Scientist: A tryptophan on an exposed strand stands out in this site on a bromodomain-containing protein from Favolaschia claudopus. How does our minibinder meet it?

The target sequence is MDMGQWLFCSATILKLKKQNFAYPFLRPVDYVMLCLPQYPSIVRNPMDLSTIERKLESSNPEHLDSNPDHPRYLNVDEYIADVRLMVNNCLLFNGPENPVSGMAKRLEEAFDEEIKNIPAPGEVWRWSNCCSGSCSLTL

The starting binder is RELAFRETAAEYGQPLDDDDLDILRLFRDFLASKGSDGRVPILAYPRRVGGETRNVYAVWRNGELRFITEDEDEADAEAERLQ

Colleague: That is the target's Trp125, which touches the binder's Phe27, Phe30 and Pro41. The binder's second helix lies against the target's helical surface around Leu7, while its first strand and the preceding loop pair with the target's backbone from Val124 to Ser128. All structures and outcomes here are model predictions, plausible but untested.

Scientist: What happens when the starting binder takes p.Lys34Met and p.Leu43Ile?

Colleague: It becomes a far poorer predicted binder. Lys34, on the second helix, forms a salt bridge with the target's Glu62, and Leu43, on the strand, rests against the target's Val124. Methionine cannot supply that charge, and isoleucine branches closer to the backbone. Either could matter, but the model finds no reliable pose to examine.

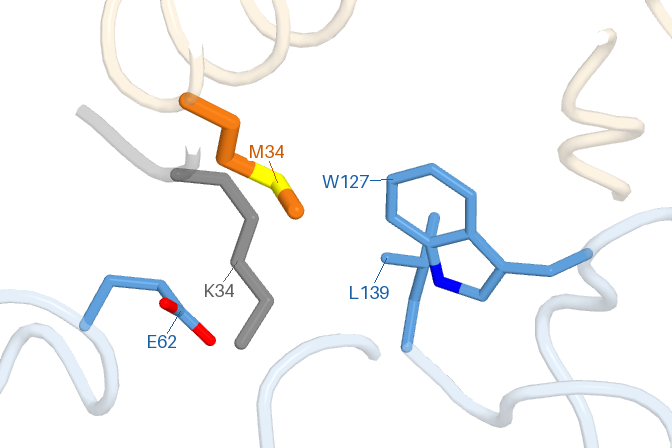
The p.Lys34Met site near the target's Glu62 and Trp127, with the old side chain gray, the new one orange and target residues blue. These views use one predicted model apiece and draw its polar contacts as dashes; the discussion ignores those that don't recur across predictions.

Scientist: And p.Arg39Lys with p.Glu80Arg?

Colleague: Predicted binding is essentially unchanged, so the start remains the working design. In the loop, lysine lies against the target's Trp127 as arginine does. On the third helix, Glu80 only grazes the target's Asn129, and arginine finds no lasting partner.

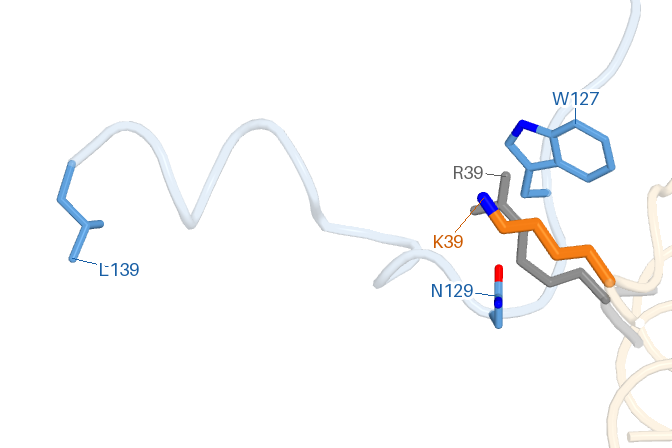
The p.Arg39Lys site beside the target's Trp127 and Asn129.

Scientist: How about p.Ile23Met and p.Leu43Lys?

Colleague: The modelled interaction gets much weaker, with no dependable pose. Ile23, on the second helix, normally touches the target's Ala11. Lysine at 43 would bring a charge to the nonpolar contact with the target's Val124, a plausible cost, though methionine may contribute.

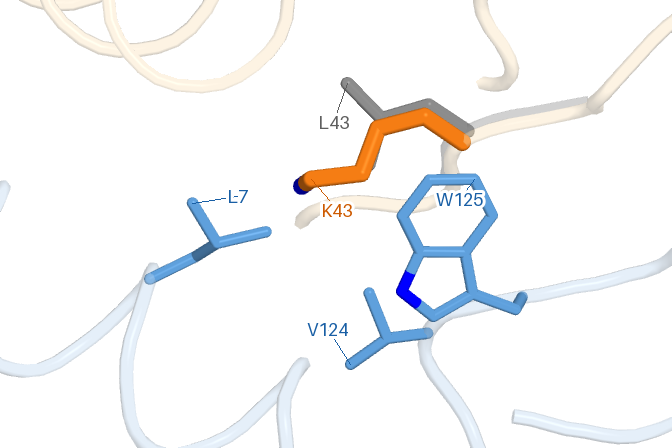
The p.Leu43Lys site with the target's Leu7, Val124 and Trp125.

Scientist: What do p.Ser36Thr and p.Ala44Arg do?

Colleague: They are predicted to strengthen binding, and both enter the working design. Threonine keeps the loop's contact with the target's Trp127. Arginine retains the strand's backbone hydrogen bond to the target's Val124, adding a salt bridge and a hydrogen bond to neighboring Glu123. The binder's Lys34 also reaches the target's Trp125. Arginine's reach may help, but its effect isn't isolated.

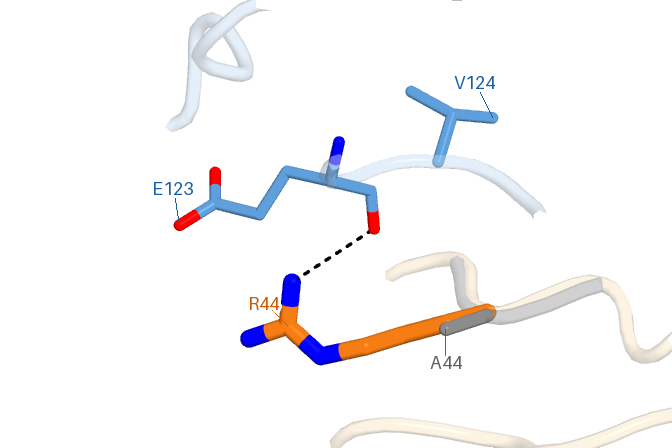
The p.Ala44Arg site alongside the target's Glu123 and Val124.

Scientist: From there, what about p.Phe27Met and p.Val40Gln?

Colleague: That candidate underperforms in silico. Phe27, on the second helix, spans the target's Leu7 and Trp125, whereas methionine reaches only Trp125. Glutamine in the loop preserves the backbone pairing with the target's Ser128, so the lost nonpolar contact is the more visible suspect.

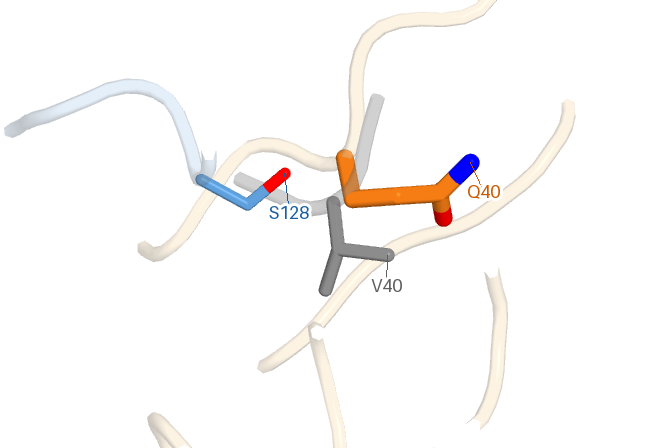
The p.Val40Gln site next to the target's Ser128.

Scientist: Suppose we take p.Pro41Gln and p.Gln83Ser.

Colleague: The result is a poorer predicted binder. Glutamine on the strand still touches the target's Trp125 and Trp127. At the binder's C-terminus, the shorter serine keeps a hydrogen bond to the target's Ser128 but loses one to Asn129's backbone. The binder's Thr36 also leaves the target's Trp127. Those losses, or a polar group against the rings, might explain it.

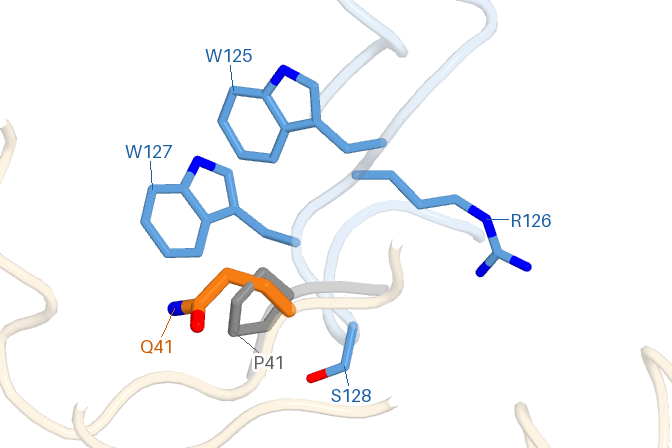
The p.Pro41Gln site facing the target's Trp125 through Ser128.

Scientist: What comes of p.Phe30Asp with p.Leu43Ala?

Colleague: Predicted binding weakens sharply, and no convincing pose emerges. Phe30, on the second helix, covers the target's Met3, Glu62 and Trp125. Aspartate would put a negative charge beside nonpolar groups and another acid, while alanine would shrink the side chain resting on the target's Val124.

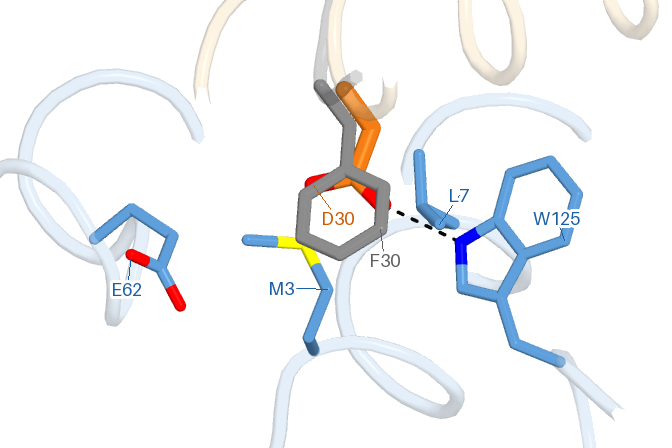
The p.Phe30Asp site among the target's Met3, Leu7, Glu62 and Trp125.

Scientist: And the strand replacements p.Arg44Leu and p.Arg48Phe?

Colleague: They underperform badly in silico. In the working design, Arg44 pairs with the target's Glu123 and Arg48 with its Glu113. Hydrophobic side chains would leave both acids without those partners, although, lacking a trustworthy pose, that is only an inference.

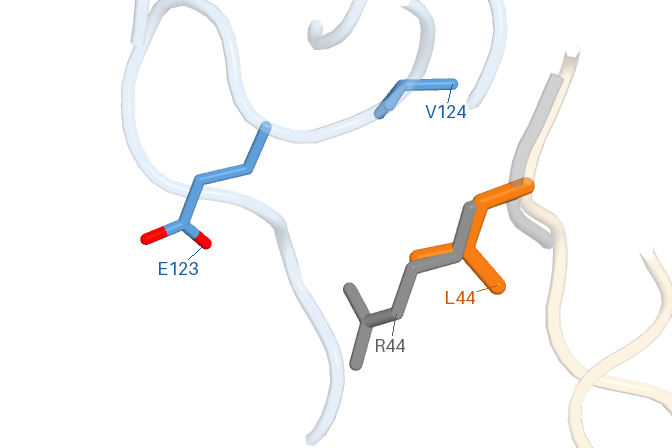
The p.Arg44Leu site near the target's Glu123 and Val124.

Scientist: What about p.Arg44Lys and p.Glu72Asp?

Colleague: The modelled interaction is about as strong as before, and neither is kept. Aspartate on the third helix preserves the salt bridge to the target's Arg126. Lysine keeps the backbone bond to the target's Val124 but loses the contacts with Glu123. That particular bridge therefore seems dispensable, though a positive charge nearby may still help.

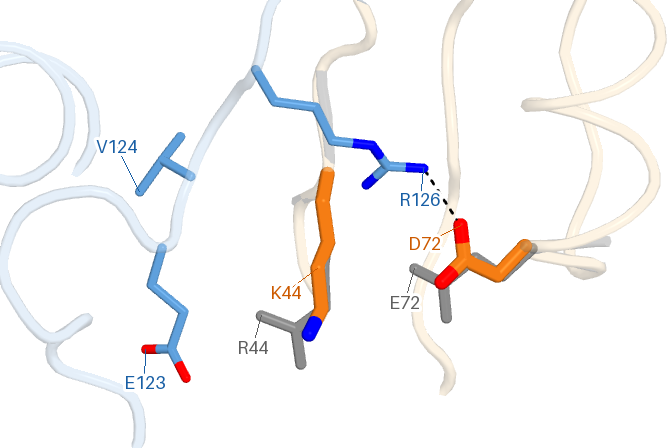
The p.Arg44Lys and p.Glu72Asp sites with the target's Glu123, Val124 and Arg126.

Scientist: How do p.Ser33Glu and p.Pro41Ala fare?

Colleague: They give a better predicted binder, which becomes the working design. Glutamate on the second helix touches and hydrogen-bonds to the target's His63, as serine does. Alanine gives up the target's Trp125 but keeps Trp127, and the binder's Leu31 and Pro46 gain contacts with the target's Trp127 and Asn117, respectively. Perhaps a small residue at 41 lets the surfaces settle together in a way glutamine cannot, but glutamate may share the credit.

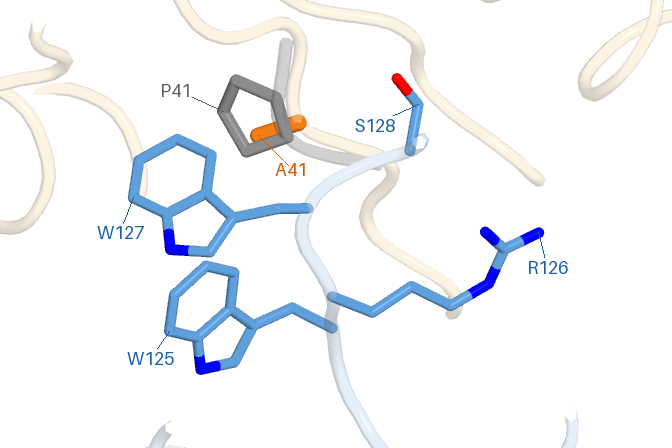
The p.Pro41Ala site opposite the target's Trp125 through Ser128.

Scientist: What if we combine p.Asp18Trp with p.Phe27Met?

Colleague: The modelled interaction gets far weaker. Tryptophan, early in the second helix, keeps the backbone hydrogen bond to the target's Lys18 but removes a negative charge near it. Methionine again misses the target's Leu7, and the binder's Ile42 and Leu43 lose side-chain contact with the target's Ser128 and Val124. Both candidates with Met27 suggest that phenylalanine fills this space better.

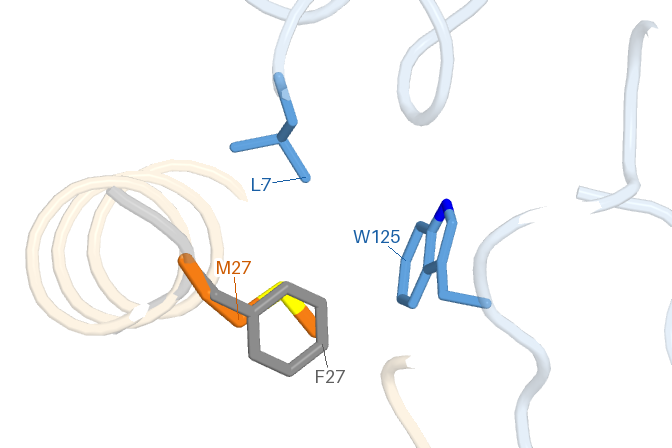
The p.Phe27Met site with the target's Leu7 and Trp125.

Scientist: And p.Asp29Arg with p.Phe30Ile?

Colleague: This pair outperforms the working design in silico and is carried forward. Both sit on the second helix. Asp29 has no steady partner, whereas arginine forms a salt bridge with the target's Glu57. Isoleucine keeps the target's Met3 and trades Glu62 and Trp125 for Trp6 and Leu7, which the binder's Leu26 now touches too. Position 30 apparently needs no ring, and a nonpolar side chain seems to suit it where aspartate does not.

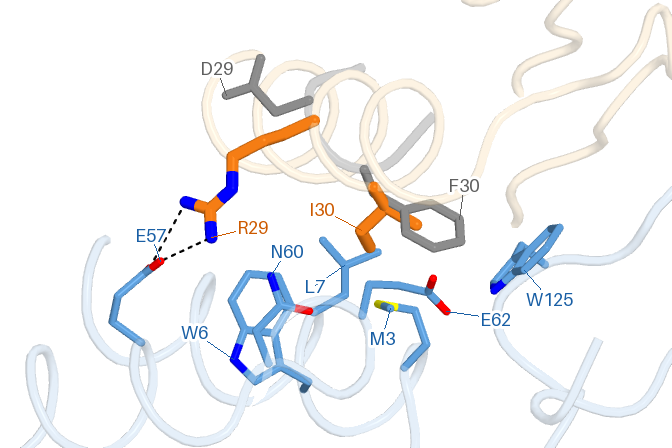
The p.Asp29Arg and p.Phe30Ile sites near the target's Met3, Trp6, Leu7 and Glu57.

Scientist: What follows from p.Gln14Ile and p.Ile23Val?

Colleague: Predicted binding strengthens, so both join the working design. Neither residue at loop position 14 makes steady contact with the target, and valine at 23, like isoleucine by this stage, only brushes the target's Leu7 and Ala11. The contacts don't explain the gain.

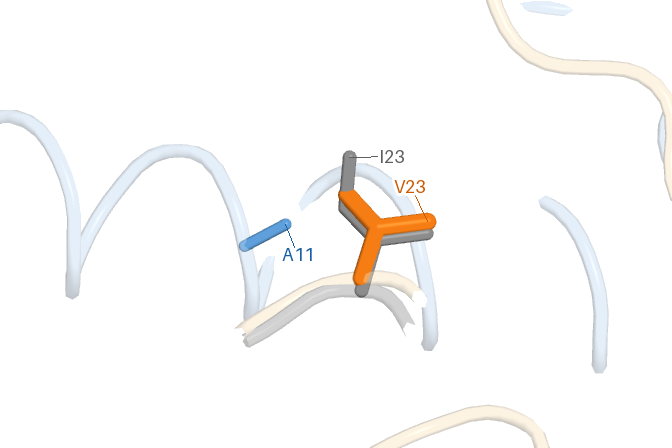
The p.Ile23Val site near the target's Ala11.

Scientist: How about p.Lys34Ala and p.Leu43Val?

Colleague: That is a much poorer predicted binder. Lys34 now lies along the target's Glu62, Trp125 and Trp127 while pairing with Glu62's charge. Alanine loses nearly all of this. Valine at 43 shifts from the target's Val124 to Trp125, so both the helix and the strand are disturbed.

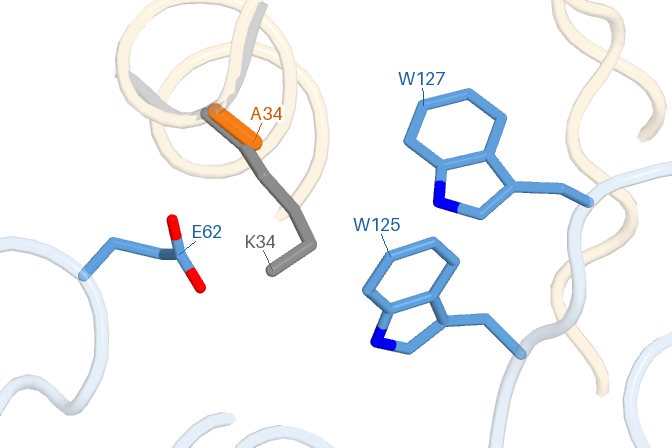
The p.Lys34Ala site with the target's Glu62, Trp125 and Trp127.

Scientist: What do you see for p.Leu26Glu with p.Arg29Lys?

Colleague: They are predicted to weaken binding greatly, leaving no credible pose. Leu26, midway along the second helix, nestles among the target's Trp6, Leu7, Ser10 and Ala11, where burying a carboxylate should be costly. Lysine keeps the positive charge facing the target's Glu57, so I suspect glutamate more.

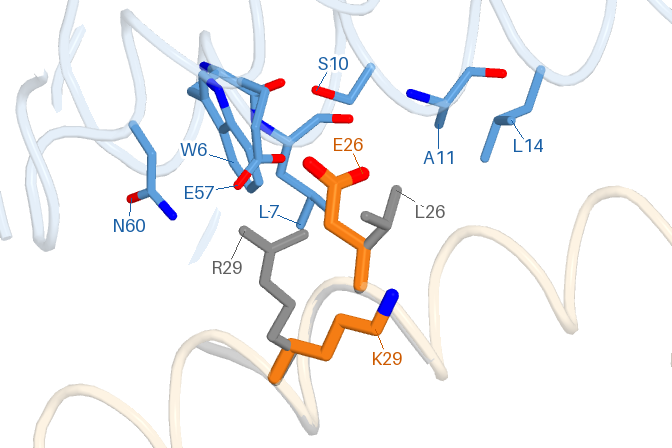
The p.Leu26Glu and p.Arg29Lys sites, overlaid on the working design's pose, near the target's Trp6, Leu7, Ser10, Ala11 and Glu57.

Scientist: And p.Phe27Ile together with p.Lys34Ala?

Colleague: In silico, it underperforms by a wide margin. Isoleucine keeps both the target's Leu7 and Trp125, although the binder's Ile30 slips off Leu7. Alanine again loses the salt bridge to the target's Glu62 and the contact with its tryptophans. This recurring loss points to Lys34, without clearing isoleucine.

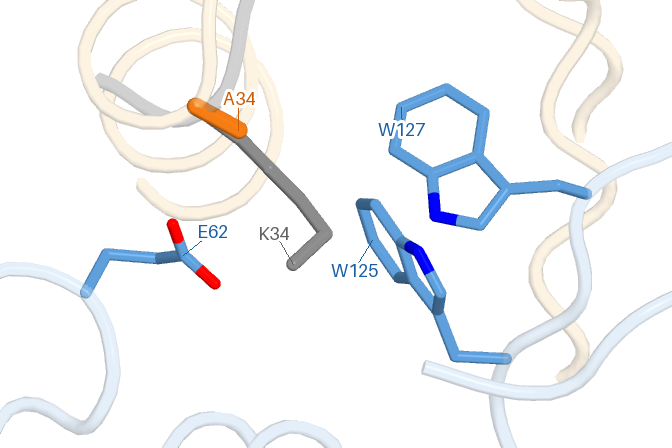
The p.Lys34Ala site beside the target's Glu62, Trp125 and Trp127.

Scientist: What about p.Gly35Leu and p.Val40Met?

Colleague: The modelled interaction gets weaker. Gly35 skims the target's Trp127, while leucine makes no stable contact and may restrict the loop's shape. Methionine keeps the backbone pairing with the target's Ser128 but loses valine's close fit and a further hydrogen bond there.

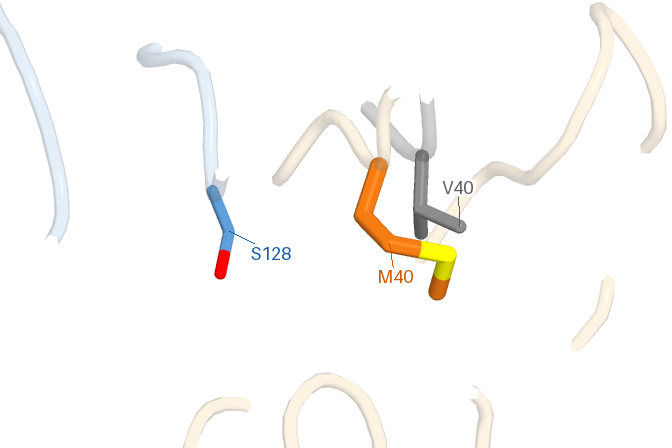
The p.Val40Met site beside the target's Ser128.

Scientist: Which design comes out best overall?

Colleague: The one carrying p.Gln14Ile, p.Ile23Val, p.Asp29Arg, p.Phe30Ile, p.Ser33Glu, p.Ser36Thr, p.Pro41Ala and p.Ala44Arg. It is a far better predicted binder than the start, with a confidently modelled interface.

Its sequence is RELAFRETAAEYGIPLDDDDLDVLRLFRRILAEKGTDGRVAILRYPRRVGGETRNVYAVWRNGELRFITEDEDEADAEAERLQ

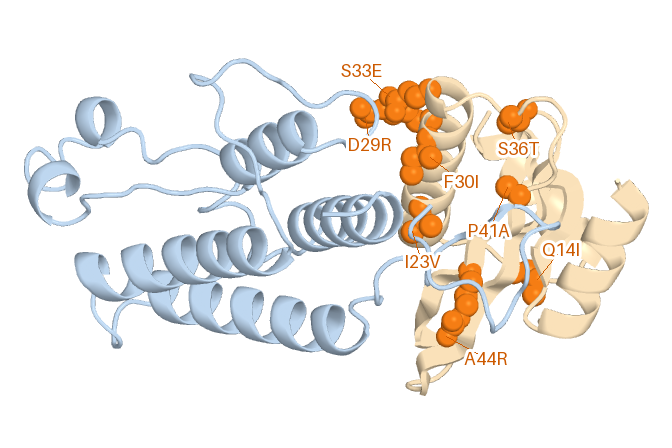
The final complex, with the target pale blue, the binder pale orange and side chains that differ from the start as orange spheres.

Scientist: So what does this target want from a binder?

Colleague: The predictions favor a helix with a nonpolar face: leucine at 26, phenylalanine at 27 and isoleucine at 30, covering the target's Met3, Trp6, Leu7 and Trp125. Around it they favor complementary charges, with the binder's Arg29 facing the target's Glu57, and its Asp19 and Asp22 facing the target's Lys18. Lysine suits position 34, probably because its long chain meets the target's tryptophans while its charge meets Glu62.

They also favor backbone pairing from binder positions 40, 42 and 44 to the target's Ser128, Arg126 and Val124. Along that stretch, the preferred side chains are valine at 40, a small alanine at 41, leucine at 43, and positive residues at 44 and 48 near the target's Glu123 and Glu113.

The things to avoid are acids at 26 or 30, longer side chains at 40, hydrophobic replacements for the strand's arginines, and giving up Phe27, Lys34 or Leu43. Because every replacement comes paired with another, these predicted preferences are firmest where a pattern recurs.